# Fitting a nanobody to the helices of a stabilization protein

How does a binder cover a greasy surface that is interrupted by charge? This site, on a stabilization protein from Hyphomicrobiales, mixed helical leucines, isoleucines and alanines with glutamates, whose carboxylates are costly to bury without polar partners. A neighbouring strand added a tyrosine. All structures and binding effects described here were computed, and none should be taken as experimental findings.

Target sequence: MRLRYQKRALKPIETALTFVAHRSPQGAAHIEASLSAAIGLISRHPHCGRKTPIPGVRRFYLTPYPYFFNYFAGEEEIVVQRFRHAARKPLSFEAR

Starting nanobody: EVQLVESGGGLVQAGGSLRLSCVASGITSLSRFMAWYRQPPGNERDWVATIINERTFYADSVKGRFTVSRDNAKNTLYLQMNSLEPEDTATYYCWDLLRNIWGQGTLVTVSS

Residues are numbered sequentially along each chain, without an antibody numbering scheme. A script chose the substitutions, making each variant from the best design so far, called the parent.

1. The first variant had glycine in place of the binder's Arg32, in CDR1, and alanine in place of Leu97, in CDR3. The arginine had touched target Leu10 and formed a salt bridge with Glu14, while the leucine lay against target Glu32. Computed binding fell sharply, and no reliable complex emerged. Either truncation could have been responsible.

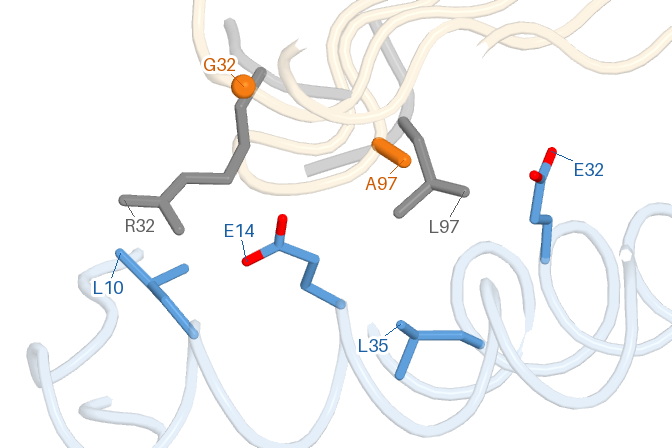
Glycine at binder position 32 and alanine at 97 near target Leu10, Glu14, Glu32 and Leu35, with old side chains gray, new ones orange and target residues blue. In every panel, a dashed line is a polar contact in that particular model; the description keeps to bonds found in a majority of the models.

2. Serine in place of Arg32 came with phenylalanine in place of Tyr58, a CDR2 residue that only grazed target Pro25. The pair was predicted to impair binding. Phe58 kept that glancing contact, but Ser32 held nothing consistently. Losing the arginine's contacts may have mattered, though its effect was not isolated.

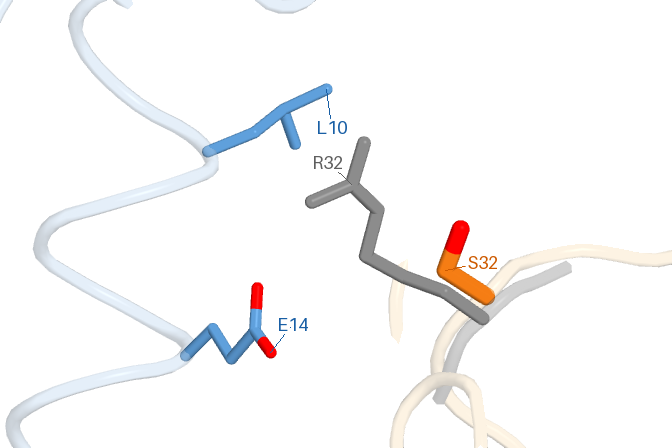
Serine in place of Arg32, with target Leu10 and Glu14.

3. Lysine in place of Thr28, a CDR1 residue with no regular target contact, accompanied alanine in place of Leu97, beside target Glu32. This variant was predicted to bind far more weakly and had no convincing pose. Suspicion fell on Ala97, shared with variant 1, but it was never tested alone.

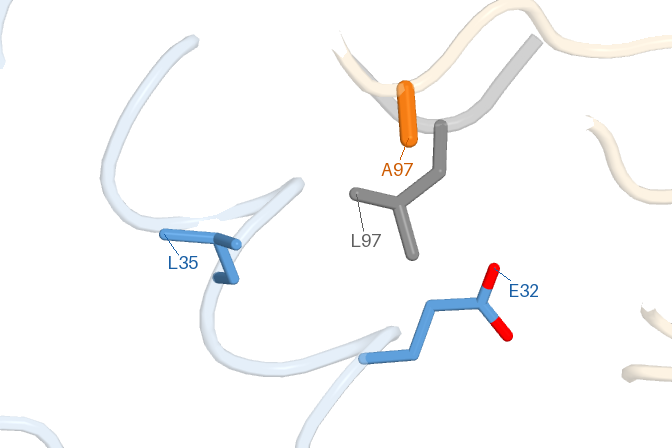
Alanine in place of Leu97, with target Glu32 and Leu35.

4. Leucine went in place of Phe33 in CDR1, and methionine in place of Phe57 in CDR2. The first ring had covered target Ile13, Glu14 and Leu17, and the second rested on Ala21. Computed binding dropped steeply, leaving the pose uncertain. More flexible side chains perhaps supported the helical surface less well than flat rings.

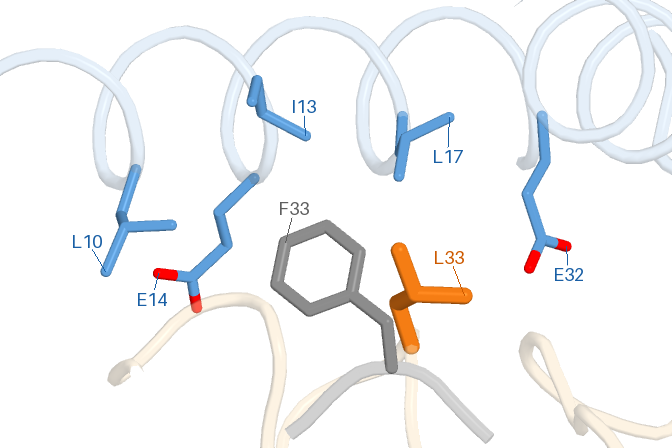
Leucine in place of Phe33, with target Leu10, Ile13, Glu14, Leu17 and Glu32.

5. Serine in place of Leu97 changed only the residue lying against target Glu32. It was predicted to improve binding, and this variant became the parent. Ser97 stayed against Glu32, hydrogen-bonded to it and added a backbone hydrogen bond with target Ser36, although binder Thr50 lost its packing on Glu32. A small hydroxyl probably suited the carboxylate better than a hydrocarbon had.

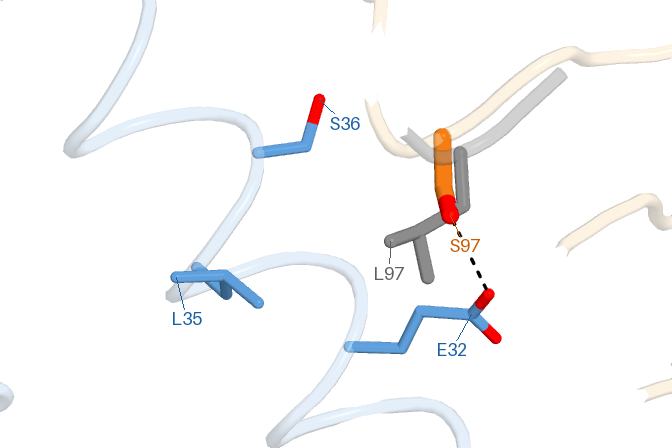
Serine in place of Leu97, with target Glu32, Leu35 and Ser36.

6. In CDR3, phenylalanine in place of Trp95 was combined with arginine in place of Leu98. The tryptophan had spanned target Glu32, Ala33 and Ser36, and the leucine met target Tyr5 through packing and a backbone hydrogen bond. Much weaker binding was predicted, with no dependable pose. A charge beside Tyr5 may have been unwelcome, but the substitutions could not be separated.

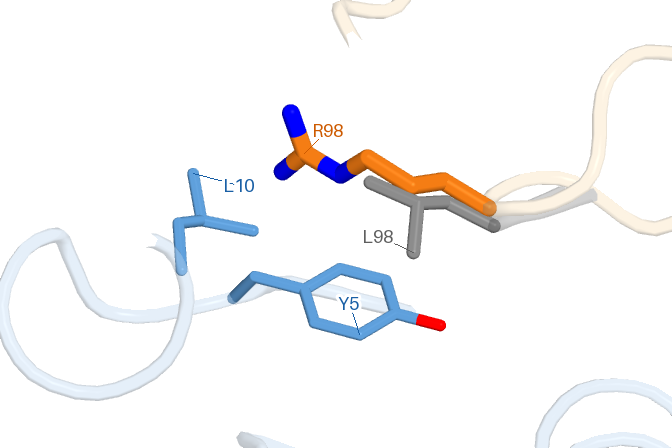
Arginine in place of Leu98, laid onto the parent's pose, with target Tyr5 and Leu10.

7. Proline in place of Ser97 altered the hydrogen-bonding partner of target Glu32 and Ser36. Computed binding went down a long way. Pro97 merely brushed both residues. Proline has neither a hydroxyl nor a backbone NH and constrains the loop, which plausibly explained the missing bonds.

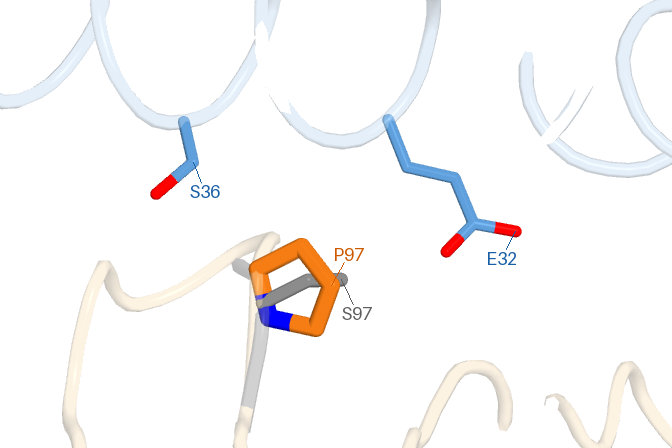
Proline in place of Ser97, with target Glu32 and Ser36.

8. Glycine in place of Tyr58, at the fringe near target Pro25, was paired with tryptophan in place of Asn100, a CDR3 residue hydrogen-bonded to target Ser36. Together they were predicted to impair binding severely, and the complex could not be placed with confidence. The indole may have crowded the helix, or the glycine loosened CDR2.

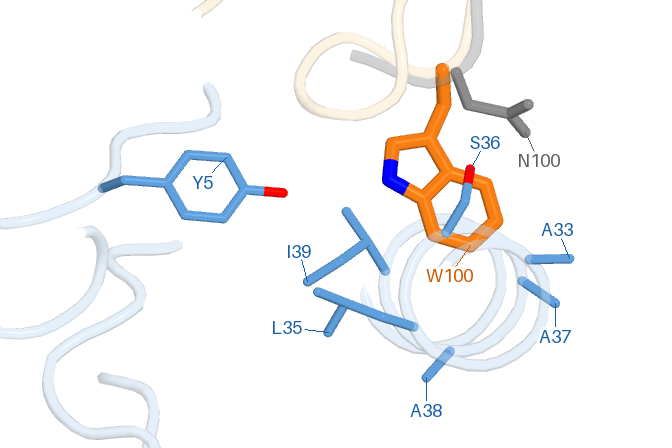
Tryptophan in place of Asn100, laid onto the parent's pose, with target Tyr5, Ala33 and Leu35 through Ile39.

9. Lysine in place of Ser97 put a positive charge where the serine had bonded with target Glu32 and Ser36. The variant was predicted to bind much more weakly. No trustworthy pose remained, suggesting that the long side chain could not exploit the nearby acid from this position.

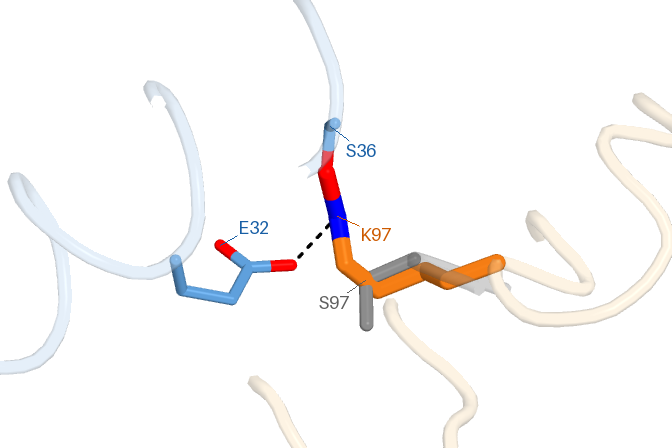
Lysine in place of Ser97, with target Glu32 and Ser36.

10. Lysine went in place of Arg32, which in this parent touched only target Leu10, and asparagine in place of Arg55, a CDR2 residue against target Thr18. Computed binding went up, and both were carried forward. Asn55 still met Thr18, while Lys32 had no lasting contact. The contacts did not explain the gain, but an arginine at 32 was evidently dispensable here.

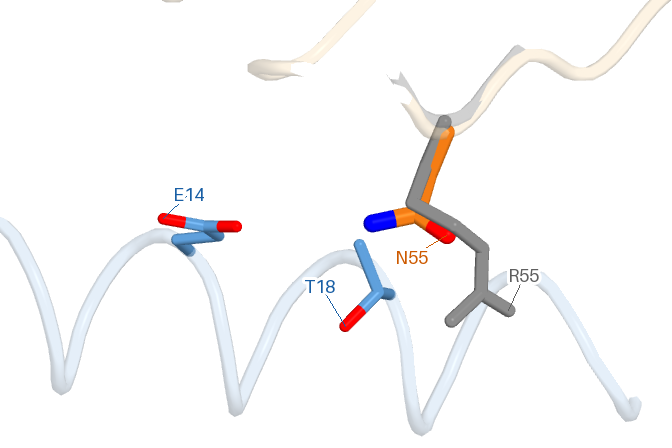
Asparagine in place of Arg55, with target Glu14 and Thr18.

11. Leucine in place of Phe57 removed a ring that now lay across target Ala21, Pro25 and Ala28. This was predicted to impair binding greatly. The nanobody shifted, and Leu57 ended up against target Leu10. The broad ring had probably helped fix the binder's position over those small side chains.

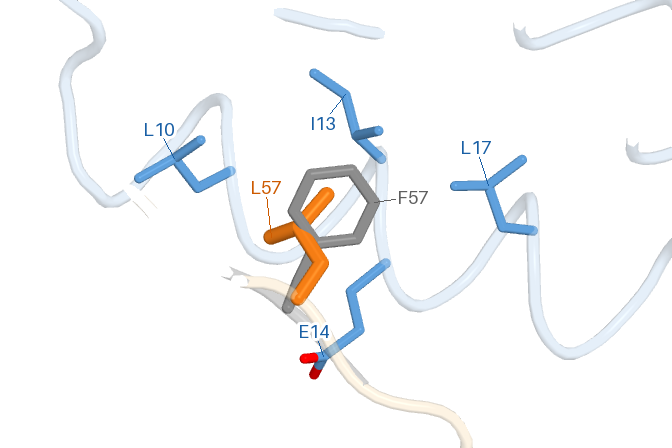
Leucine in place of Phe57, with the parent laid onto the new pose beside target Leu10, Ile13, Glu14 and Leu17.

12. Tryptophan in place of Phe33 enlarged the ring covering target Ile13, Glu14 and Leu17. Computed binding declined steeply. Trp33 kept Glu14 and Leu17 but lost Ile13. Elsewhere, binder Asn55 left Thr18, and Phe57 traded Ala28 for His22. The larger ring seemed to fit poorly enough to disturb its neighbours.

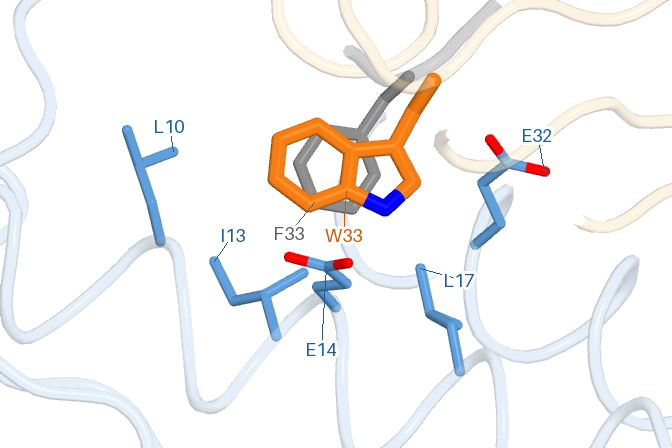
Tryptophan in place of Phe33, with target Leu10, Ile13, Glu14, Leu17 and Glu32.

13. Leucine in place of Trp95 reduced the bulk against target Glu32, Ala33 and Ser36. The variant was predicted to bind more tightly and became the parent. Leu95 itself scarcely reached Ser36, but binder Thr50 regained packing and a hydrogen bond with Glu32, and Asn100 settled against Ser36. Removing the indole may have let these polar neighbours approach the helix.

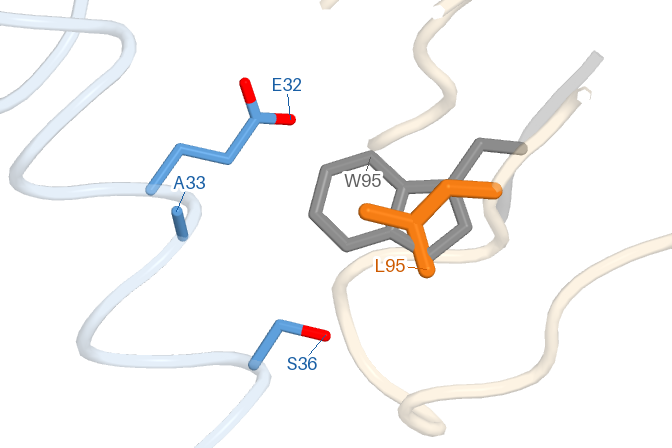
Leucine in place of Trp95, with target Glu32, Ala33 and Ser36.

14. Arginine in place of Tyr58 changed the residue skimming target Pro25. Computed binding was essentially unchanged, so the parent was kept. Arg58 made the same marginal contact, probably too peripheral for its charge to matter.

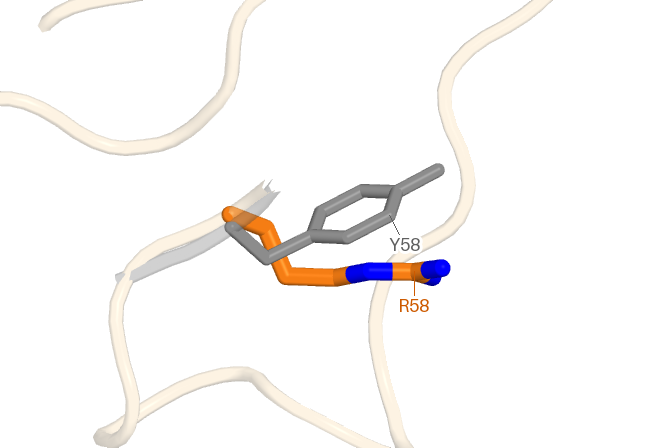
Arginine in place of Tyr58, with no target residue close enough to be drawn.

15. Asparagine went in place of Thr50, the CDR2 residue that touched and hydrogen-bonded to target Glu32. Predicted binding stayed about level, and the threonine was retained. Asn50 kept the hydrogen bond without the packing, while binder Phe57 moved from target Pro25 and Ala28 toward His22. Either neutral donor apparently served the carboxylate.

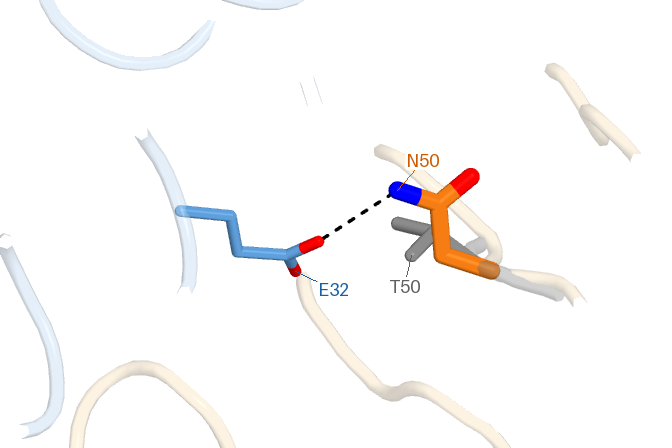
Asparagine in place of Thr50, with target Glu32.

16. Arginine in place of Ser97 offered target Glu32 and Ser36 a guanidinium instead of their small, neutral partner. A large drop in computed binding followed. Arg97 formed a salt bridge with Glu32, hydrogen-bonded to Ser36 and touched Tyr5, but the pose moved. Binder Phe33 left Glu14 and Leu17 for Leu35, and framework Trp47 slid from Pro25 toward Ala28 and Glu32. Accommodating the arginine seemed to cost more than its salt bridge repaid.

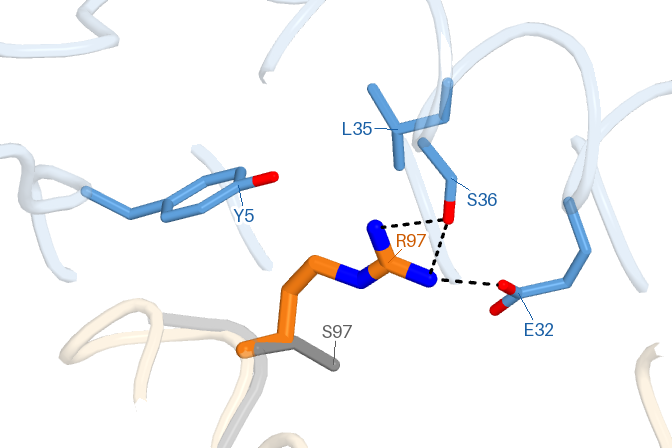
Arginine in place of Ser97, with the parent laid onto the new pose beside target Tyr5, Glu32, Leu35 and Ser36.

17. Phenylalanine in place of Leu98 put a ring at the position that lay against target Tyr5 and bonded to it through the backbone. The substitution was predicted to impair binding. Phe98 preserved both interactions and also reached target Leu10, so the contacts left the decline unexplained.

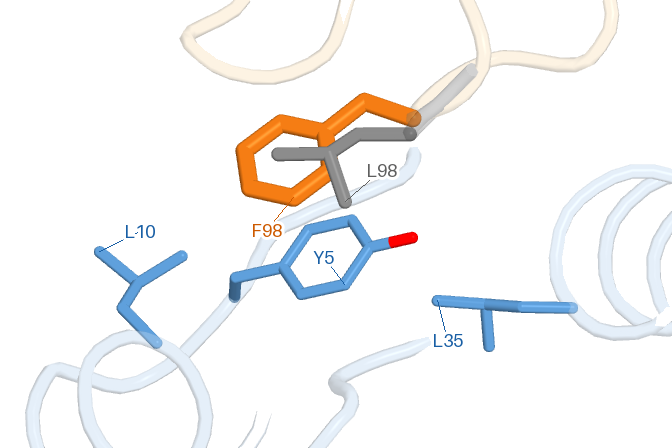
Phenylalanine in place of Leu98, with target Tyr5, Leu10 and Leu35.

The best design overall was variant 13, carrying Lys32, Asn55, Leu95 and Ser97. It was predicted to bind far more tightly than the starting nanobody, with a confidently modelled interface.

Final sequence: EVQLVESGGGLVQAGGSLRLSCVASGITSLSKFMAWYRQPPGNERDWVATIINENTFYADSVKGRFTVSRDNAKNTLYLQMNSLEPEDTATYYCLDSLRNIWGQGTLVTVSS

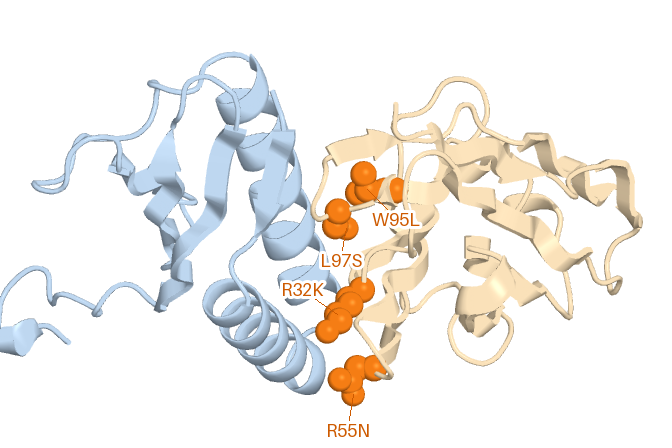
The final complex, with the target pale blue, the binder pale orange and side chains that differ from the start as orange spheres.

For this target, the predictions favored phenylalanine at binder position 33, over target Ile13, Glu14 and Leu17, and at 57, over Ala21, Pro25 and Ala28. Leucine was preferred to phenylalanine at 98, beside target Tyr5, and to tryptophan at 95. Binder Trp47, against target Pro25, Gln26 and Ala29, and Ile52, against Glu14 and Leu17, completed the nonpolar surface but were never varied.

At the target's polar groups, the predictions favored compact, neutral hydrogen-bonding partners: serine at binder position 97 and threonine or asparagine at 50, both facing Glu32. Binder Asn53 bonded to target Glu14 and Asn100 to Ser36, though neither was tested alone. The clearest things to avoid were proline or a long cation at 97, tryptophan at 33 and leucine at 57. Preserving the fit of the whole surface appeared to matter more than adding a salt bridge or an extra contact.